Researcher: The target is a papain-family peptidase C1A domain from a plant of the order Poales. Its site combines tyrosine-rich strands with neighbouring loops that carry charged side chains.

The target sequence is MVPRKNESMLMVAVAQQPVVVYIDSSSSTFQFYSGDGIYDGPCGVKLDHVVTIVGYGESRGKKYWIAKNSWGKSWGDNGYIYLAKDVRKKSGICGLAIHGYYPII

The starting nanobody is QVQLVQSGGGLVQAGGSLRLSCAASVRISSLLTVGWYRQAPGKQRELVADIFRSSTPYYADSGKGRFTISRDNAKNTVYLQMNRLKPEDTAVYYCHAQLPRDYPNGAWGQGTQVTVSS

Predicted structure:
């Protein structure tokens, strides 16, 4: 389990291996995400979907998570979404810092 | 893993131009981000310009209108064209690139010194 509501600790975990997180994917803007930027909402914290965080980065002064979605390669950027990182809410964008885990192998 | 090799820096008079180059070990069309940062003595590293996927290039205010980032897929190289250089542009310049999958922090070039004299 990754420590809850702490994007800094989530980043430490992601630096070591991919991390599965729950997110709020209910917004039509999320569902029709085209891969043309960093997604910064709208979304709440109704955790209804799972994505895998595989990395993070920064562009244009904005930090982001790199997440692989399960909606096929035609969704997003070849199946990926870039989610705003280190947001003011401790829950993270779309609640991504609330419930994260990775298998111990 | 991505390796980035820089070239093209040096000493130039104010008002002059330089082109920085950054050769990548992977296809630059596969990169999520590629960009240029700089660090002046005693200051924090700051973004100069980047390209996020297929988006229009972004430029920090310090170089907007004077600097142009570009990519040459055939040469596997990213460029920063710097025109009308000012002494304030003196810094070590770094290229940075990130792939979407296997590189959580991306890769950095070795740095190149740009010195602009008045």
């Amino acid at each position: 389990m990754v420590p809850r509501k702490n994007e800094s600790m989530l980043m430490v975990a992601v630096a070591q291996q991919p991390v599965v997180v729950y997110i709020d994917s209910s917004s039509s803007t999320f569902q029709f995400y085209s891969g043309d930027g960093i997604y910064d909402g709208p979304c709440g914290v109704k955790l209804d979907h799972v994505v895998t965080i595989v990395g993070y980065g920064e562009s244009r002064g904005k930090k982001y998570w790199i997440a692989k979605n399960s909606w096929g390669k035609s969704w997003g950027d070849n199946g990926y979404i870039y989610l705003a990182k280190d947001v003011r809410k401790k829950s993270g964008i779309c609640g991504l810092a609330i419930h994260g885990y990775y298998p111990i192998i | 893993q991505v390796q980035l090799v820089q070239s093209g820096g040096g000493l130039v008079q104010a008002g002059g131009s330089l082109r920085l180059s950054c050769a990548a070990s992977v296809r630059i069309s596969s990169l999520l981000t590629v960009g240029w940062y700089r660090q002046a003595p005693g200051k924090q590293r700051e973004l100069v310009a980047d390209i996020f996927r297929s988006s229009t290039p972004y430029y920090a205010d310090s170089g907007k209108g004077r600097f142009t980032i570009s990519r040459d897929n055939a040469k596997n190289t990213v460029y920063l064209q710097m025109n009308r250089l000012k002494p304030e542009d003196t810094a070590v310049y770094y290229c940075h690139a990130q792939l979407p999958r296997d590189y959580p922090n991306g890769a950095w070039g070795q740095g190149t010194q740009v010195t602009v004299s008045s």

Modeller: Every structure and binding outcome here is predicted, with nothing measured. Numbering is sequential along each chain, rather than by an antibody scheme, and all mutations are in the nanobody.

Researcher: What does Q98E, in CDR3, do in the first trial?

Modeller: It is predicted to be damaging. Gln98 hydrogen-bonds to the target's Tyr56 backbone and Tyr64, and rests against Ile66. The variant has no reliable placement, perhaps because glutamate cannot donate a hydrogen bond as the amide can.

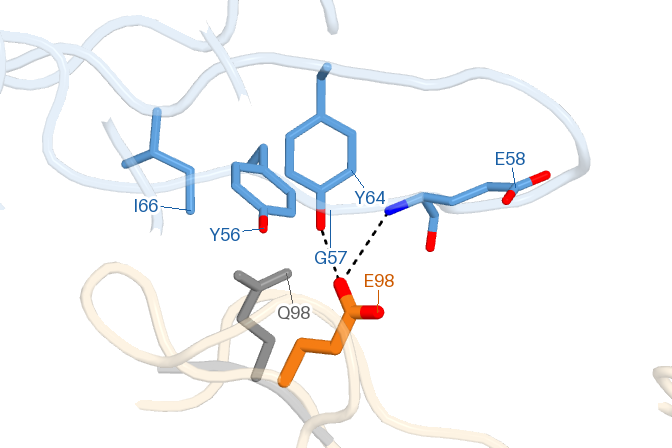
Q98E near target Tyr56, Tyr64 and Ile66, with the old side chain gray, the new one orange and target residues blue. Here and below, any dashes link polar atoms that lie close in one sampled model; the text counts only contacts that most of the models share.

Researcher: And T33D, in CDR1?

Modeller: That is expected to hurt. Thr33 lies against target Tyr64, and with aspartate the complex becomes uncertain. A charge may be poorly suited to that aromatic surface.

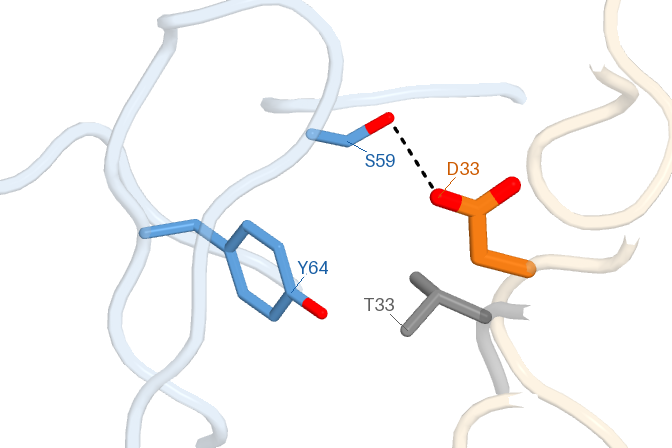
T33D beside target Ser59 and Tyr64.

Researcher: How does L32I/F52N fare?

Modeller: It is inferior by the score, with no dependable binding mode. Leu32 covers target Tyr64, Ile66 and Tyr82, while Phe52 in CDR2 sits against Gly37, Ile38, Ser59, Tyr64 and Tyr82. Reshaping one and making the other small and polar probably weakens this packing, though their effects cannot be separated.

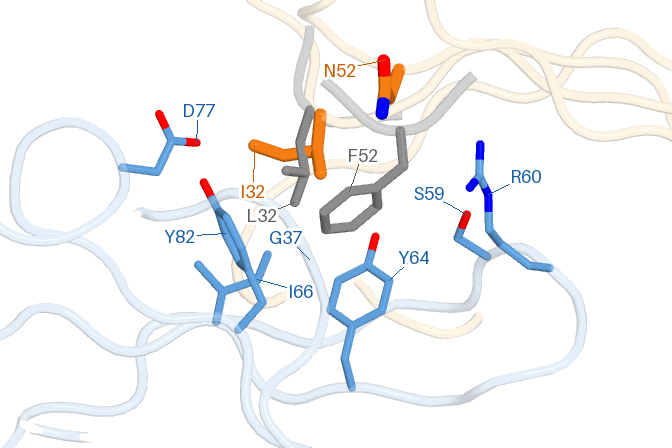
L32I/F52N overlaid on the earlier pose, near target Tyr64, Ile66 and Tyr82.

Researcher: What about Y58R, in CDR2?

Modeller: It is predicted to diminish binding. Tyr58 leans on target Arg60, so an arginine there would plausibly be repelled, although the variant's position is too uncertain to show it.

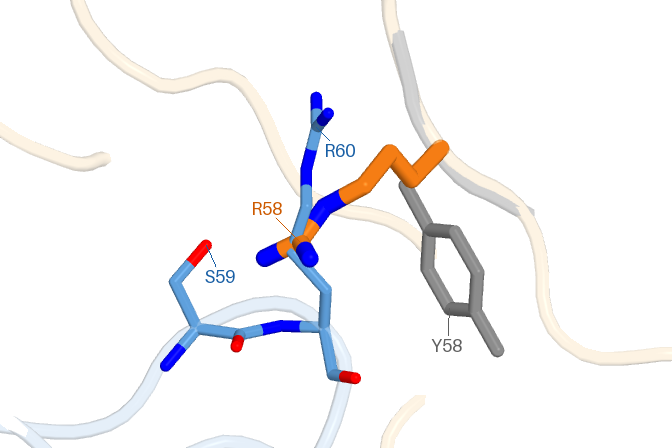
Y58R overlaid on the earlier pose, beside target Ser59 and Arg60.

Researcher: Then D50P, also in CDR2?

Modeller: It is expected to hurt, and the starting design remains the running best. Asp50 hydrogen-bonds to target Ser59 and the Arg60 backbone, and forms a salt bridge with Arg60. Proline offers none of this and may distort the nanobody's strand. No clear arrangement emerges.

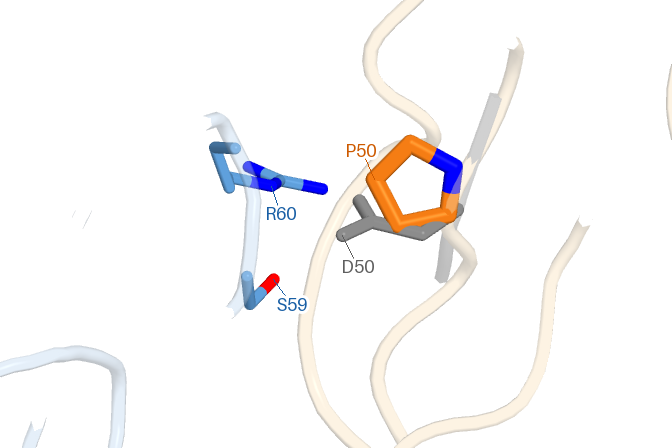
D50P overlaid on the earlier pose, near target Ser59 and Arg60.

Researcher: The next trial is Y58H/Y103W.

Modeller: That is predicted to be advantageous and becomes the running best. His58 keeps the contact with target Arg60. In CDR3, Tyr103 has no consistent partner, whereas Trp103 lies on target Gly55, Tyr56 and Ile66 and hydrogen-bonds to the Tyr56 backbone. The larger ring seems to suit this strand surface, but neither mutation is tested alone.

The nanobody also shifts. Its Arg53 reaches target Tyr82 and the Gly35 backbone, and its Ser54 bonds to target Asp36, while its Asp50 and Ser55 give up their hydrogen bonds to the Ser59–Arg60 stretch.

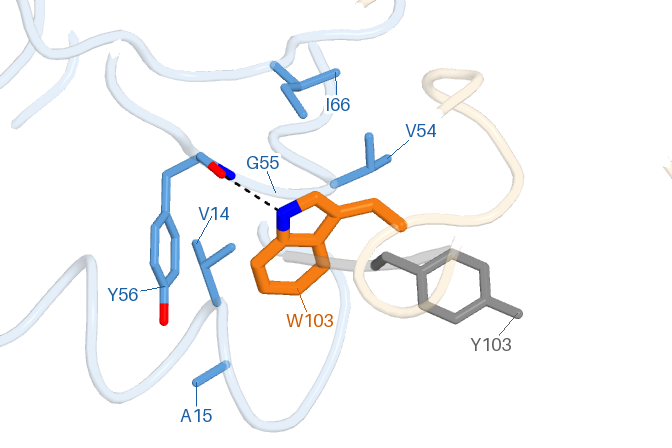
Y103W with target Ala15, Gly55, Tyr56 and Ile66.

Researcher: On that background, what comes of S30E/F52W?

Modeller: It is far inferior by the score, and the docking is unresolved. Ser30 in CDR1 makes no lasting contact, but Phe52 is closely surrounded by the target, including Ile38, Tyr64 and Tyr82. Tryptophan may be too bulky there, though the added charge could also contribute.

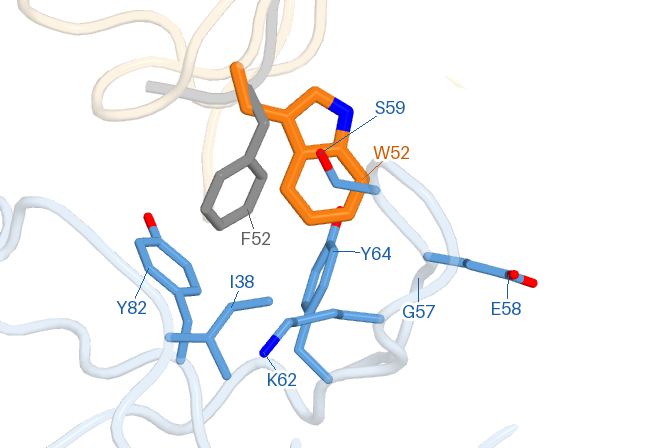
F52W overlaid on the earlier pose, among target Ile38, Ser59, Tyr64 and Tyr82.

Researcher: And P104I, in CDR3?

Modeller: It is predicted to be severely damaging, with no trustworthy complex. Pro104 has no stable target contact in the running best, so contacts do not explain this. Its rigid ring may hold neighbouring Trp103 in place.

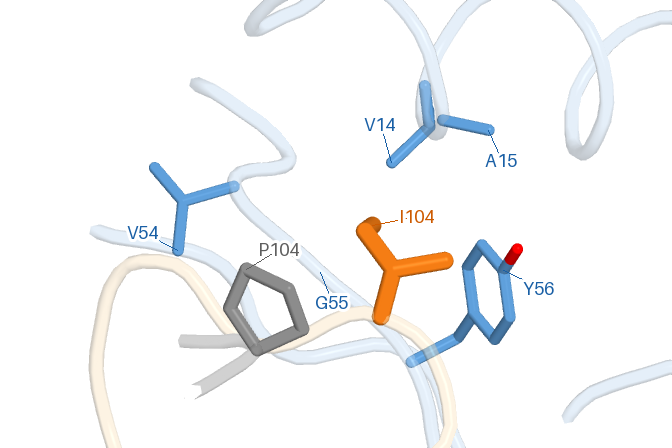
P104I near target Val14, Ala15 and Tyr56.

Researcher: What does R101Y do in the same loop?

Modeller: It is expected to hurt badly. Arg101 only grazes target Tyr80, yet with tyrosine the nanobody cannot be placed with confidence. So light a contact leaves the loss unexplained.

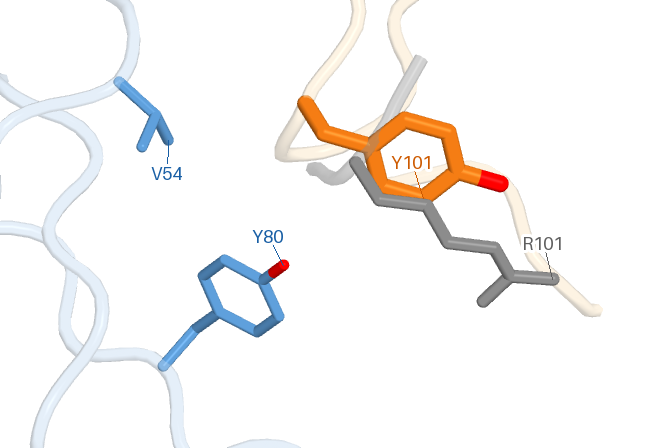
R101Y beside target Val54 and Tyr80.

Researcher: How about T33V/S54G?

Modeller: It is predicted to diminish binding sharply, leaving the orientation in doubt. Thr33 just brushes target Tyr64, and Ser54 in CDR2 hydrogen-bonds to target Asp36 through both backbone and side chain. Both hydroxyls go, and glycine may loosen the loop, but either mutation could be responsible.

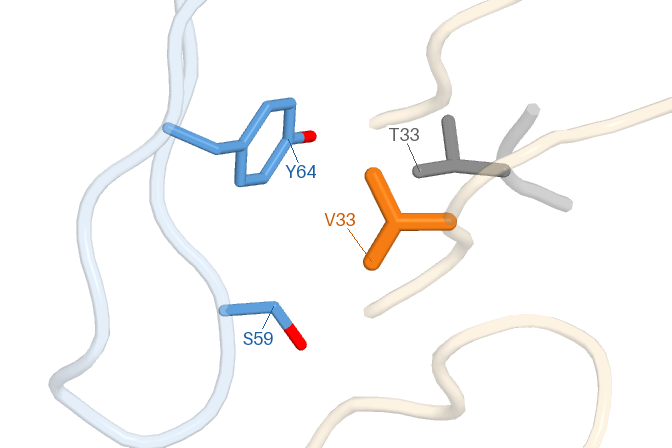
T33V near target Ser59 and Tyr64.

Researcher: And L32V?

Modeller: It is inferior by the score. Valine keeps leucine's contacts with target Tyr64 and Tyr82 but no longer meets Ile66, suggesting that reach matters. The nanobody moves, gaining hydrogen bonds from Thr33, Asp50 and Ser55, but losing those to target Gly35 and Asp36, along with Trp103's contact with target Gly55.

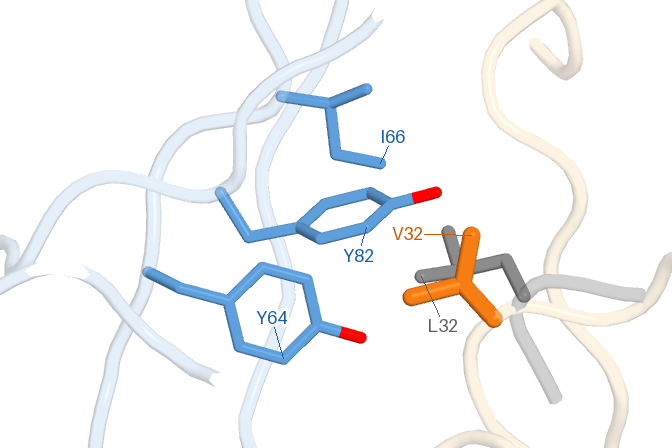
L32V with target Tyr64, Ile66 and Tyr82.

Researcher: What happens with S55L, in CDR2?

Modeller: It is predicted to boost binding and is carried forward. Ser55 has no regular partner by now, while leucine settles against target Arg60, probably along the nonpolar part of its side chain. The nanobody's Arg53 also gains a salt bridge with target Asp36.

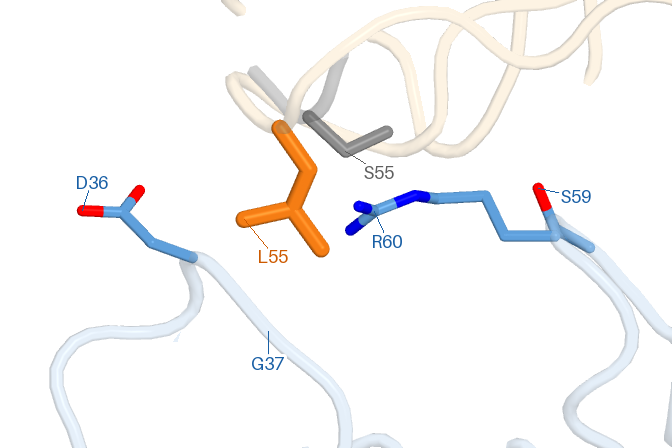
S55L near target Asp36, Ser59 and Arg60.

Researcher: Next comes H58Y/R101Y.

Modeller: That is far inferior by the score. Tyr58 rests on target Arg60 as histidine does, and Tyr101 makes fuller contact with target Tyr80 than arginine. The nanobody's Asp50 regains hydrogen bonds, but its Arg53 lets go of target Gly35 and Asp36, which may matter more. Since R101Y scores poorly alone, this says little about residue 58.

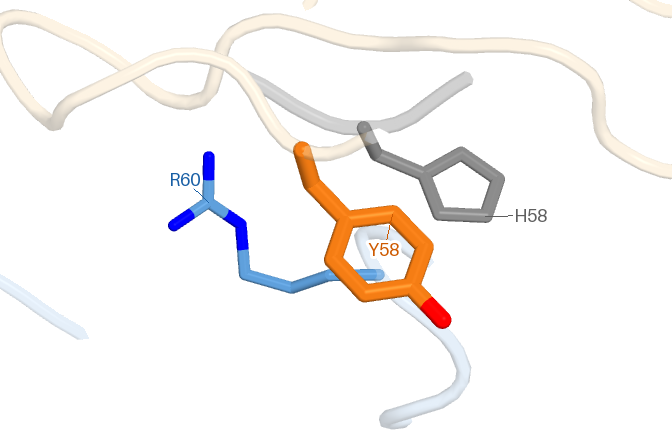
H58Y beside target Arg60.

Researcher: And R101Y/N105G?

Modeller: It is predicted to be heavily damaging. Tyr101, like the arginine, only skims target Tyr80. Asn105 in CDR3 has no persistent contact, and glycine scarcely meets target Tyr56. The nanobody's Asp50 and Gln98 gain hydrogen bonds, but its Arg53 again loses target Gly35 and Asp36. R101Y is the shared suspect, possibly acting through the shape of CDR3.

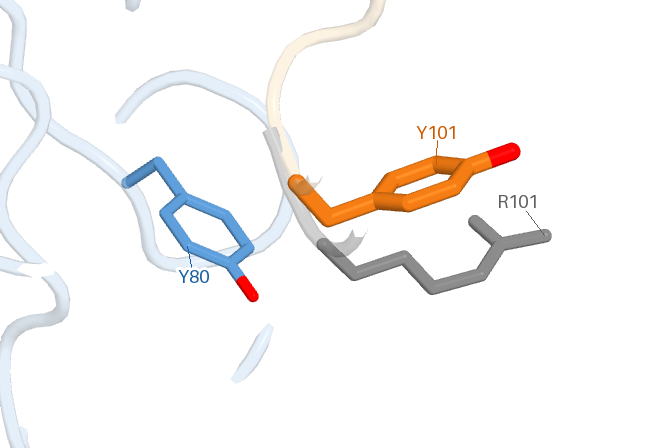
R101Y next to target Tyr80.

Researcher: What about D50L?

Modeller: It is expected to hurt a great deal, and no convincing complex forms. Asp50 now makes only marginal contact with target Ser59, which does not account for the drop. Both leucine and proline remove a negative charge near target Arg60, so that charge may matter.

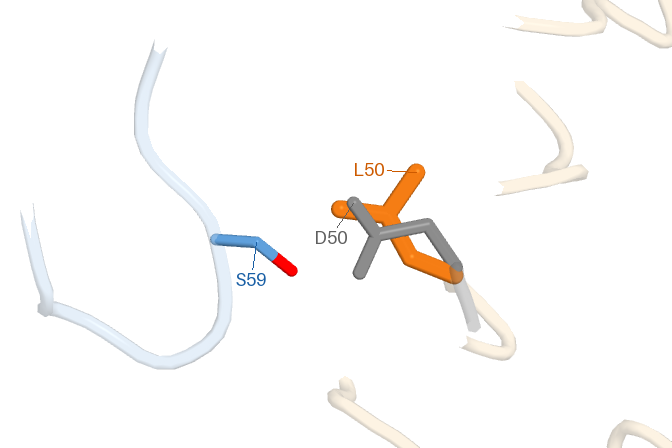
D50L overlaid on the earlier pose, beside target Ser59.

Researcher: How does L32R/L55E turn out?

Modeller: It is superior by the score and becomes the running best. Arg32 retains leucine's packing on target Tyr64, Ile66 and Tyr82 and adds a hydrogen bond to Tyr64, as suits a long chain with a polar tip. Glu55 trades leucine's contact with target Arg60 for a hydrogen bond to Ser59. In CDR3, Pro100 now meets target Asp77, and Arg101 sits more fully on target Tyr80. The gain belongs to the pair.

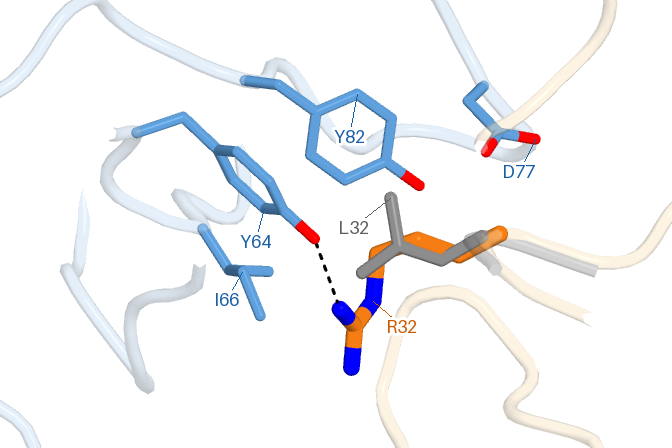
L32R with target Tyr64, Ile66, Asp77 and Tyr82.

Researcher: And R32L/W103K?

Modeller: It is predicted to diminish binding greatly. Leu32 keeps the packing but drops the hydrogen bond to target Tyr64. Trp103 covers target Ala15, Gly55, Tyr56 and Ile66 and bonds to the Tyr56 backbone, whereas lysine finds no steady hold. The nanobody shifts, and new links, including its Glu55 pairing with target Arg60, do not compensate. Losing the ring is a likely cause, though it is not isolated.

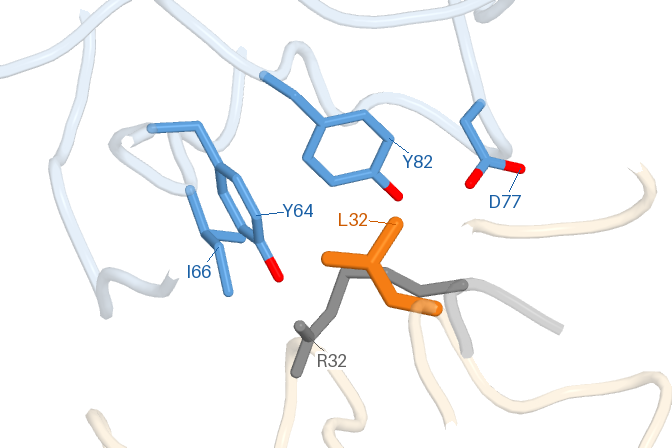
R32L with target Tyr64, Ile66, Asp77 and Tyr82.

Researcher: Which design is best overall?

Modeller: The one carrying L32R/S55E/Y58H/Y103W. It is far superior to the start by the score, and its interface is predicted with confidence.

Its sequence is QVQLVQSGGGLVQAGGSLRLSCAASVRISSLRTVGWYRQAPGKQRELVADIFRSETPHYADSGKGRFTISRDNAKNTVYLQMNRLKPEDTAVYYCHAQLPRDWPNGAWGQGTQVTVSS

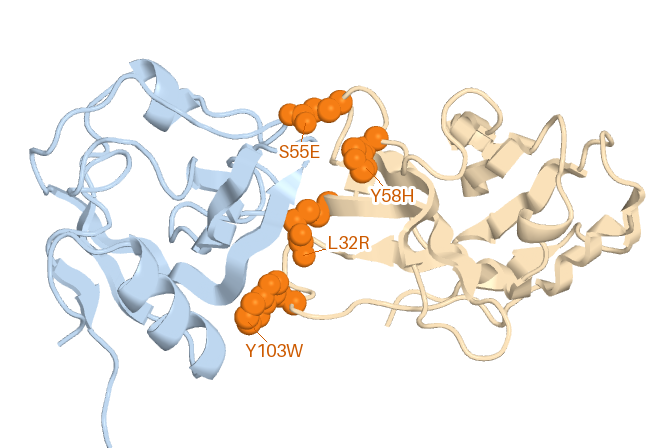
The final complex, with the target pale blue, the nanobody pale orange and side chains that differ from the start as orange spheres.

Researcher: So what does this target want from a binder?

Modeller: The predictions favor covering the target's Tyr64, Ile66 and Tyr82 with a long side chain at nanobody position 32, such as arginine, and phenylalanine at 52. They favor tryptophan at 103, lying along target Gly55 and Tyr56, with Pro100 and Arg101 against target Tyr80.

Around that core, they favor polar partners in CDR2: Arg53 for the target's Gly35 backbone and Asp77, Ser54 for its Asp36, Glu55 for its Ser59, and Thr56 and His58 beside its Arg60. Several of these preferences rest on paired mutations or on contacts alone.

They argue against shortening residue 32, adding acids at 33 or 98, facing target Arg60 with arginine at 58, and putting tyrosine at 101. Resizing Phe52 or replacing Trp103 also looks risky. Nanobody Asp50 and Pro104 appear worth keeping, even though they make little direct contact in the final model.